Engineer: Which surface of the target does the binder cover?

Analyst: A patch of strands and neighbouring loops, with the edge of a helix and the C-terminal tail, on a bacterial molybdopterin synthase sulfur carrier subunit. All structures and outcomes here are computed predictions, not measurements.

Engineer: The target sequence is: MRVHVIAFARARELLGAGELNLEIAESSTLTTLRERLQREAPRLGQLGTSLRLARNGTLAADSEPLRDGDEVALLPPVSGG

The starting binder, a 68-residue minibinder, is: GPSYEELFRKVRELAEKYKDLPPEEKLRKMAEDFMREYGEDFSEEEAYDLIYMIARFFKDPVARLFRR

Folding the sequences together gives this model.
């Protein structure tokens, strides 16, 4: 299945791109996507658990399943939070 | 500092508040209000990035004003 990844601010810098499309295995979750992104852009590891993910406009737990055509935002830590 | 849950809620609130304005004026008003409330937490560039990201998810017309 295909997932569209969009990165903002610090996450964009560490990913090396503002967006990309990934083909991932069916039945993947946000955990699977996070692992895949870390393999492709190891610098994202600098954020660790501070990197938050949103799926289709909603903040999501890493256990959340992905569907074909999903849009996932990589959200760096926010100031003061 | 504000959570992402709060920021999502705020941007949706601002988009509704200015829903009757043309997209360029709407974006300006949203950014002004956002910076008034969160200017100590975010730079103007960060604020526009957040507004774009969130508006894109709920398909608000202001998202079309940003370069891709």
């Amino acid at each position: 299945m295909r997932v569209h990844v969009i990165a903002f601010a610090r996450a964009r810098e560490l990913l090396g791109a503002g967006e990309l499309n990934l083909e991932i295995a069916e039945s993947s979750t946000l955990t699977t996507l996070r692992e895949r992104l870390q393999r492709e852009a190891p610098r994202l590891g600098q954020l660790g658990t501070s990197l938050r993910l949103a799926r289709n406009g909603t903040l999501a737990a890493d256990s959340e399943p992905l569907r074909d055509g999903d849009e996932v935002a990589l959200l760096p830590p926010v100031s003061g939070g | 500092g504000p959570s992402y849950e709060e920021l999502f809620r705020k941007v949706r609130e601002l988009a509704e508040k200015y829903k009757d304005l043309p997209p360029e004026e709407k974006l300006r008003k949203m950014a002004e209000d956002f910076m008034r409330e969160y200017g100590e937490d975010f730079s103007e560039e960060e604020a526009y990035d957040l507004i774009y990201m969130i508006a894109r998810f709920f398909k608000d017309p202001v998202a079309r004003l940003f370069r891709r």

What does Y4R/E5I do in the binder's first helix?

Analyst: It is predicted to bind more weakly. An aromatic ring and an acid give way to a positive charge and a branched hydrophobe, but neither design has a reliable placement, so contacts cannot explain the result.

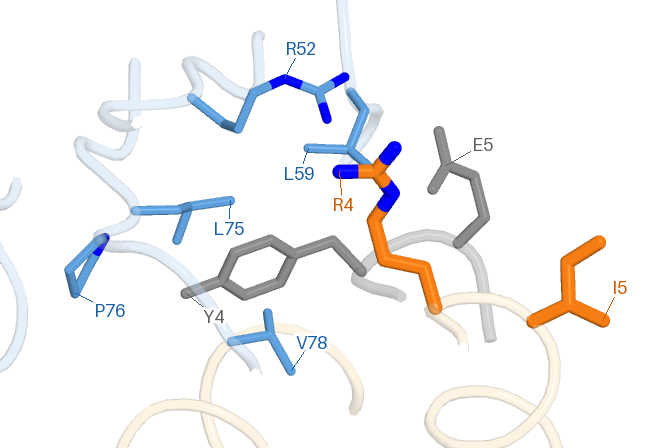
Y4R/E5I near target Arg52, Leu59, Leu75, Pro76 and Val78, with old side chains gray, new ones orange and target residues blue. The close-ups each come from a single predicted structure, whose polar contacts are dashed; the text goes by what most predictions agree on, which may be fewer bonds.

Engineer: And P22G, in a loop?

Analyst: Predicted binding is about the same. Glycine allows more backbone freedom than proline, but the binder's placement stays uncertain.

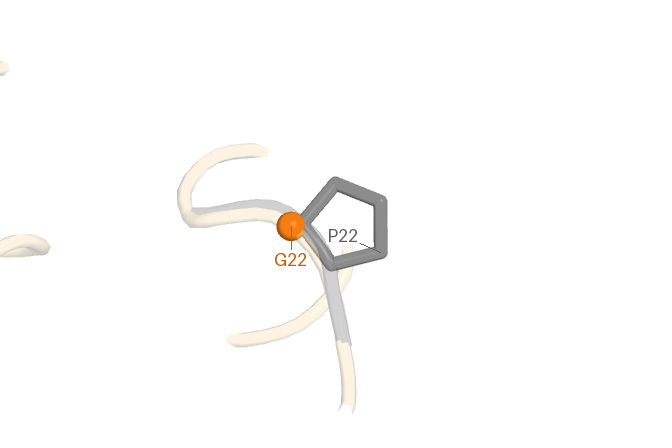
P22G, with the old binder laid onto the new pose and no target residue close enough to draw.

Engineer: What about D49N, in the third helix?

Analyst: It is predicted to be tolerated, with no real gain. The neutral amide makes no lasting contact with the target, and the starting design remains the running best.

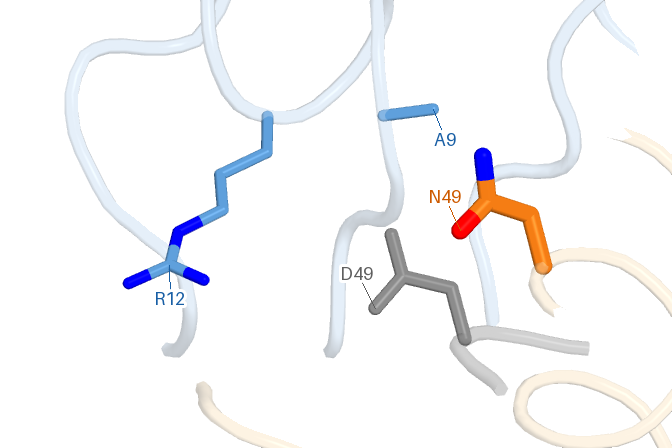
D49N beside target Ala9 and Arg12.

Engineer: M53D, one turn further along?

Analyst: This variant is predicted to bind far more tightly and becomes the running best. Where the methionine design had no dependable pose, Asp53 lies against target Phe8, hydrogen-bonds to the backbone of target Ala9 and forms a salt bridge with target Arg12. A short carboxylate suits both polar partners and probably helps fix the helix in place.

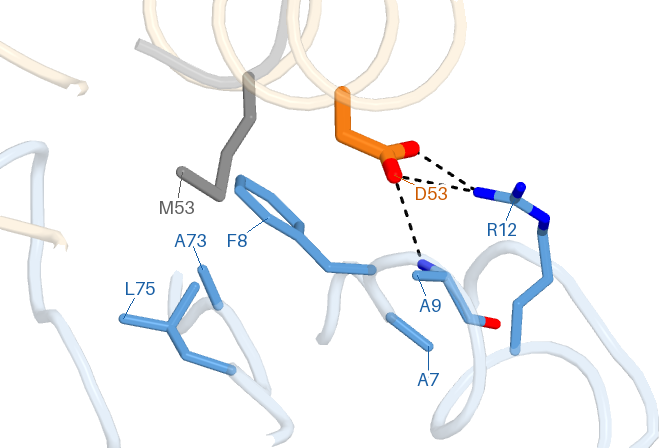
M53D with target Ala7, Phe8, Ala9, Arg12, Ala73 and Leu75.

Engineer: Next is I54L/L65G, in the third helix and the final loop.

Analyst: The pair is predicted to be advantageous and is carried forward. Leu54 meets target Phe8 as isoleucine did, and position 65 has no regular partner before or after. Binder Leu7 gains target Val78, binder Phe8 gains target Thr58, and binder Phe57 gains target Arg55. Binder Tyr4 and Phe8 leave target Phe8, and binder Arg56 loses a hydrogen bond to target Ala7's backbone. The binder seems to reseat, but neither mutation can be credited alone.

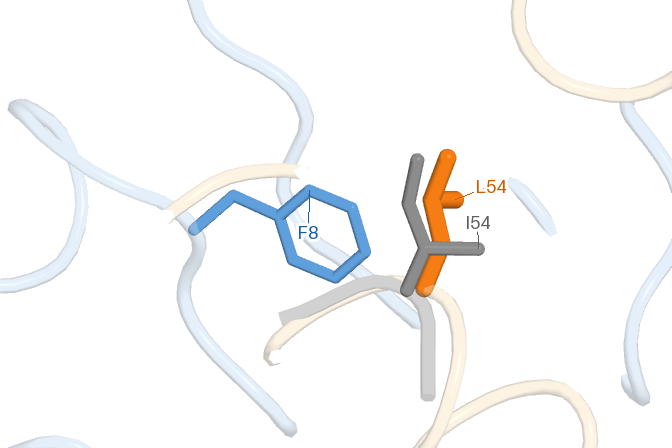
I54L beside target Phe8.

Engineer: How does L50F fare in the third helix?

Analyst: Weaker binding is predicted. Both side chains touch target Phe8, but the bulkier ring may displace the binder: its Phe8 loses target Thr58, and its Glu46 and Asp53 lose hydrogen bonds to target Ser79 and Ala9. Binder Arg68 also comes near the like-charged target Arg12.

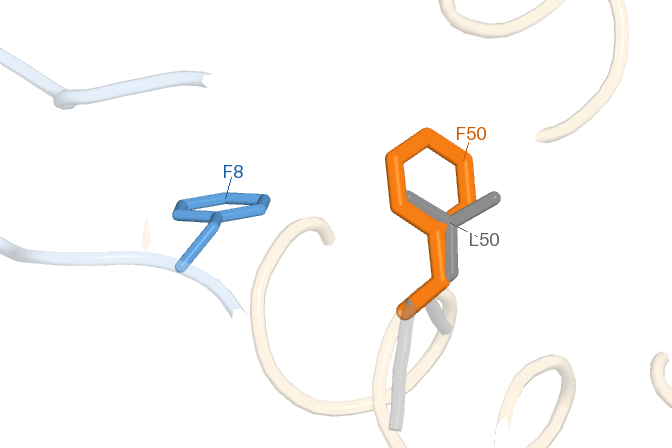
L50F beside target Phe8.

Engineer: And Y4H, in the first helix?

Analyst: It is predicted to be very damaging. Binder Tyr4 nestles among target Leu59, Leu75, Pro76 and Val78 and hydrogen-bonds to Pro76's backbone. Histidine keeps that bond but trades packing against Pro76 for target Arg52. Binder Phe8, Phe42 and Glu46 lose target Thr58, Val78 and Ser79, respectively. The smaller, more polar ring probably fills this hydrophobic patch poorly.

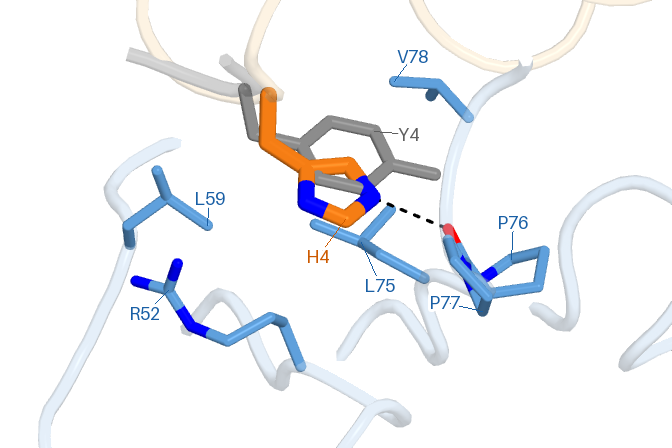
Y4H among target Arg52, Leu59, Leu75, Pro76, Pro77 and Val78.

Engineer: What about P22G/F58M, in a loop and the third helix?

Analyst: The variant is predicted to bind much more weakly. Position 22 stays off the target, while Met58 gives up the contact Phe58 made with target Gly57. Binder Phe8 shifts from target Thr58 and Leu59 to Gly57, binder Phe57 loses target Arg55, and binder Arg56 nears target Arg12. Losing a flat ring against glycine is a plausible cause, though P22G alone was neutral only in a design without a clear pose.

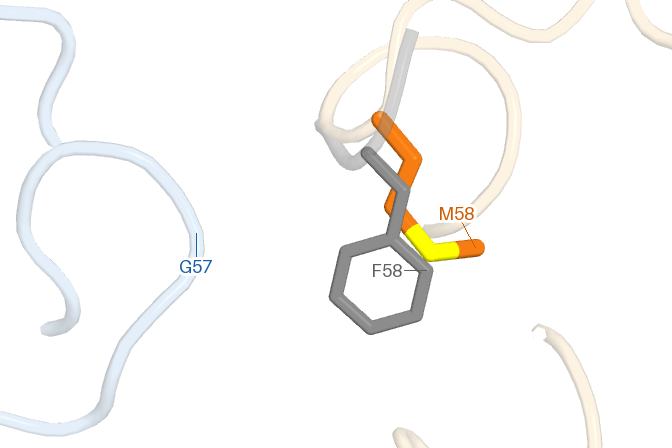
F58M beside target Gly57.

Engineer: D20G, in a loop?

Analyst: Essentially no change in binding is predicted, and the running best stands. Neither residue engages the target. Binder Phe58 slips off target Gly57 here too, so that contact alone is unlikely to explain the previous result.

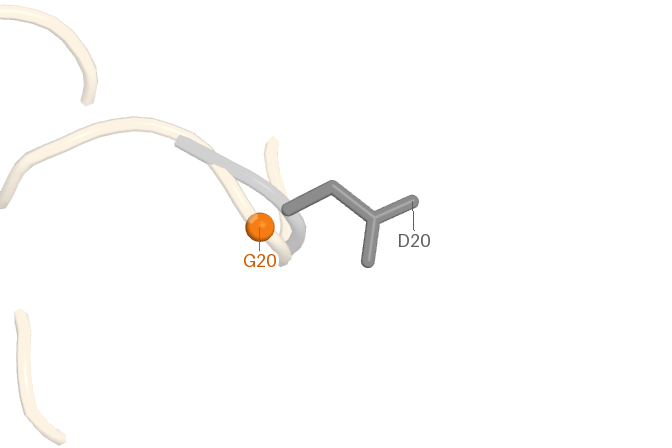
D20G, with no target residue close enough to draw.

Engineer: What happens with D53R/F57Y, both in the third helix?

Analyst: Far weaker binding is predicted, with no trustworthy pose left. Arginine replaces the acid paired with target Arg12, which could turn attraction into repulsion. Tyrosine adds a hydroxyl to a ring that lay across target Phe8, Ala54 through Gly57, Glu71 and Ala73, where it may not fit. Either could be responsible.

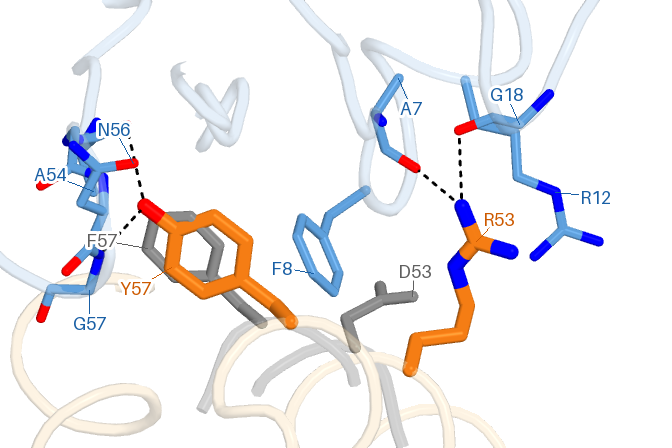
D53R/F57Y with target Ala7, Phe8, Arg12, Gly18 and Ala54 through Gly57.

Engineer: And D53E/L54E, in the same helix?

Analyst: This pair is predicted to be severely damaging, and the placement becomes uncertain. Glu53 keeps the charge that met target Arg12 but lengthens its reach, while Glu54 puts a charge where leucine covered target Phe8. Burying that charge would be costly, but the two effects cannot be separated.

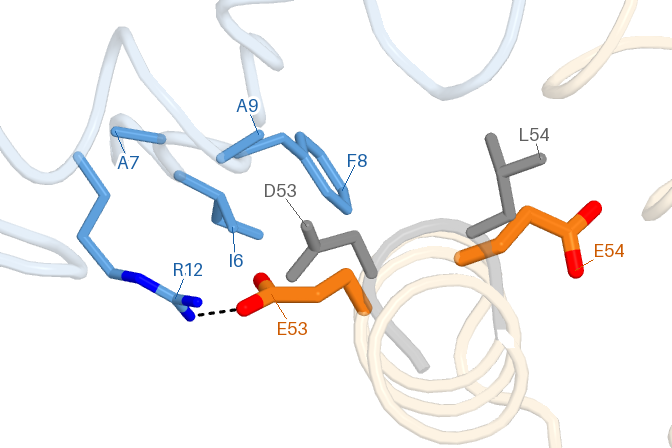
D53E/L54E near target Ile6, Ala7, Phe8, Ala9 and Arg12.

Engineer: How about D60I, in the final loop?

Analyst: It is predicted to bind more tightly and becomes the running best. The contacts do not explain why. Neither the acid nor the hydrophobe has a consistent target partner, while binder Asp53 loses its hydrogen bond to target Ala9 and binder Phe57 leaves target Phe8.

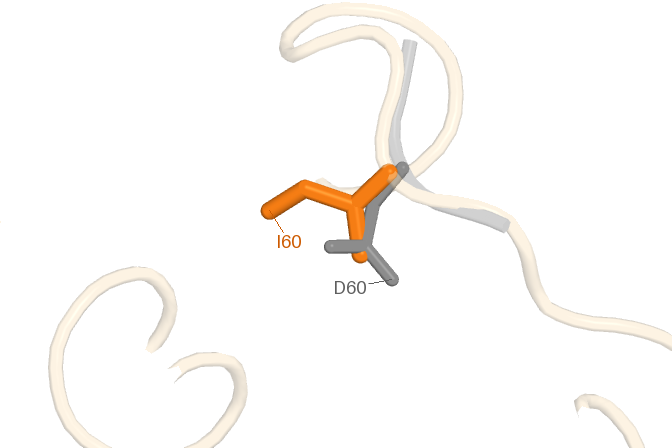
D60I, with no target residue close enough to draw.

Engineer: What does Y4W do in the first helix?

Analyst: The prediction is weaker binding. Tryptophan keeps the hydrogen bond to target Pro76 and reaches target Phe8 and Arg52, but no longer packs against Pro76. Binder Asp41 gains a hydrogen bond to target Gly81's backbone. With both smaller and larger rings faring worse, fit seems to matter more than extra reach.

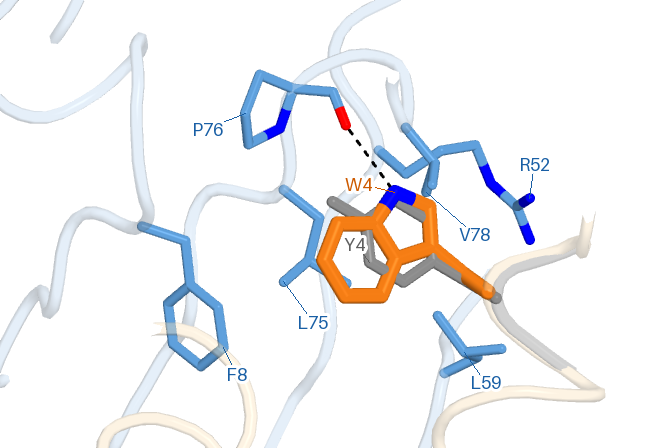
Y4W among target Phe8, Arg52, Leu59, Leu75, Pro76 and Val78.

Engineer: R64P, in the final loop?

Analyst: It is predicted to be damaging. Neither residue holds on to the target, but proline restricts the backbone and may act indirectly. Binder Leu7, Phe8 and Phe57 lose target Val78, Thr58 and Arg55, respectively. The variant falls behind despite a new salt bridge from binder Asp49 to target Arg12 and new contacts from binder Tyr4 and Phe8 to target Phe8 and Gly57.

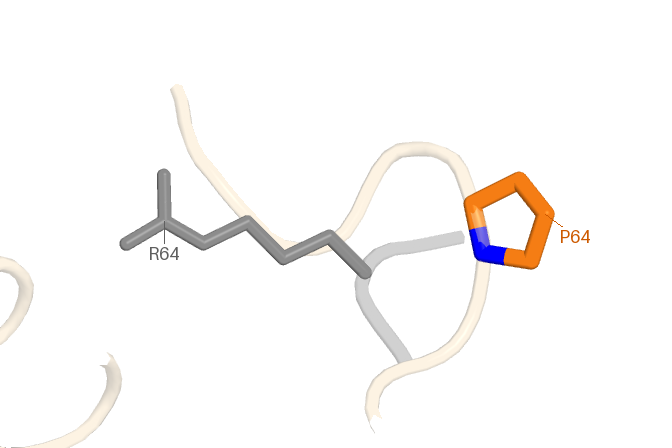
R64P, with the old binder laid onto the new pose and no target residue close enough to draw.

Engineer: And Y4F/F8M, both in the first helix?

Analyst: Binding is predicted to be much weaker, with no settled pose. Phe4 lacks the hydroxyl that presumably bonds to target Pro76, and flexible Met8 replaces a ring resting on target Ala54, Thr58, Leu59 and Leu75. The share of each is unknown.

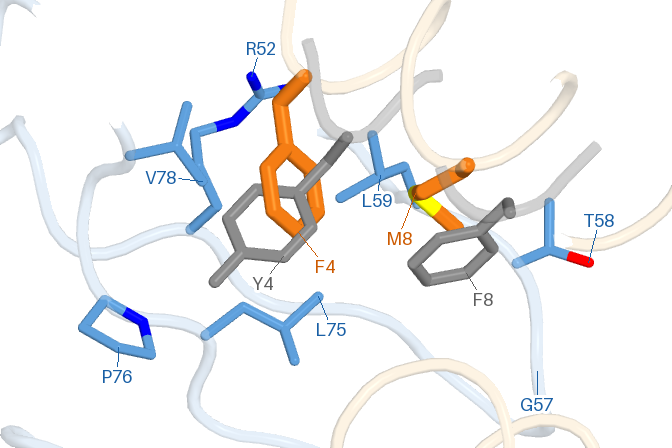
Y4F/F8M near target Arg52, Gly57, Thr58, Leu59, Leu75, Pro76 and Val78.

Engineer: What about L50F now that the binder carries Ile60?

Analyst: Here it is predicted to bind far more weakly. Phe50 still touches target Phe8, and binder Tyr4 picks up target Arg52, but binder Phe8 again loses target Thr58. The repeat suggests that extra bulk at position 50 disturbs the seating of the first helix.

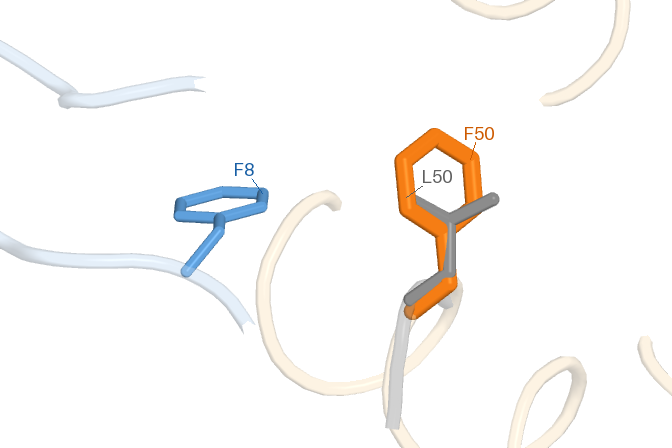
L50F beside target Phe8.

Engineer: F8L/F57H, in the first and third helices?

Analyst: The combination is predicted to be highly damaging, and the binder has no convincing placement. Leucine shrinks the ring beside target Leu59 and Leu75, while histidine brings polarity to the face over target Ala54 and Ala73. Both changes probably erode hydrophobic packing, though neither is isolated.

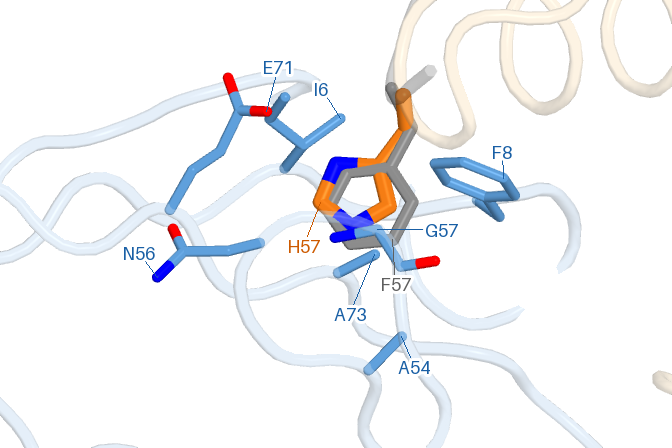
F57H with target Ile6, Phe8, Ala54, Asn56, Gly57, Glu71 and Ala73.

Engineer: And Y4W/F57L, in those same helices?

Analyst: It is predicted to bind more weakly. Trp4 keeps tyrosine's contacts and adds target Phe8 and Arg52. Leu57 retains target Gly57 and Ala73 and gains Phe8, but loses Ala54, Arg55, Asn56 and Glu71. Since Y4W alone is also unfavorable, leucine's own cost is unclear.

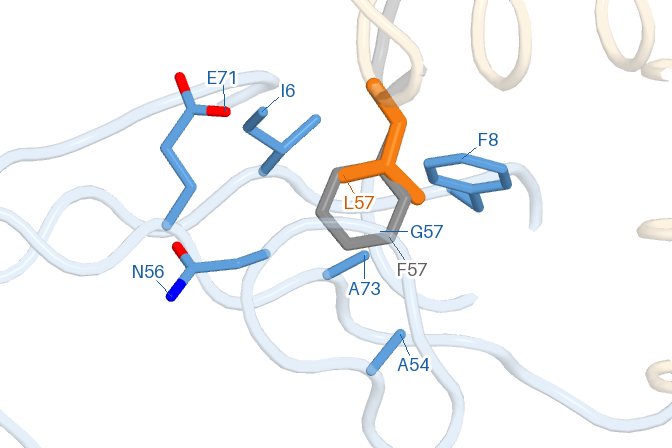
F57L with target Ile6, Phe8, Ala54, Asn56, Gly57, Glu71 and Ala73.

Engineer: Which design is best overall?

Analyst: The one carrying M53D/I54L/D60I/L65G, which has a confident modelled interface and is predicted to bind far more tightly than the start.

Its sequence is: GPSYEELFRKVRELAEKYKDLPPEEKLRKMAEDFMREYGEDFSEEEAYDLIYDLARFFKIPVARGFRR

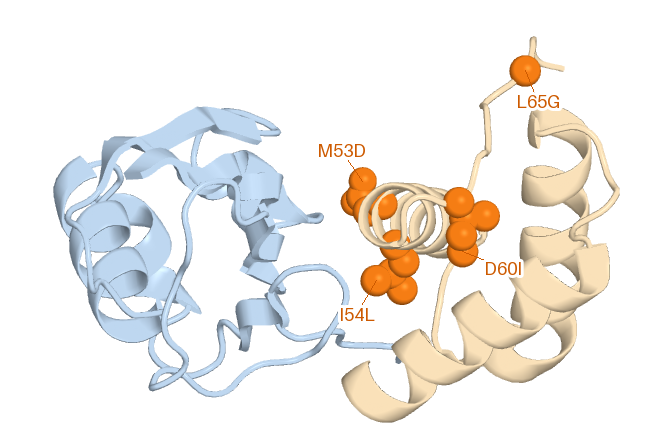
The final complex, with the target pale blue, the binder pale orange and side chains that differ from the start as orange spheres.

Engineer: So what does this target want from a binder?

Analyst: The predictions favor hydrophobic packing of the right size, edged with complementary charges. In the binder's first helix, Tyr4 supplies a ring and a hydrogen bond at target Pro76, and Phe8 covers target Ala54, Thr58, Leu59 and Leu75. In the third helix, they favor a short acid at position 53 facing target Arg12, leucines at 50 and 54 against target Phe8, and phenylalanines at 57 and 58 by the loop around target Gly57. The evidence for positions 8, 54, 57 and 58 comes only from combined mutations.

Around that core, binder Leu7 and Phe42 meet target Val78, and binder Arg12 hydrogen-bonds to target Gly57's backbone. Binder Glu5 and Lys59 form salt bridges with target Arg52 and Glu71, respectively. The final loop also matters, with Ile60 favored despite having no steady partner.

The predictions argue against histidine or tryptophan at binder position 4, phenylalanine at 50 and proline at 64, and more tentatively against a positive charge at 53 or an acid at 54.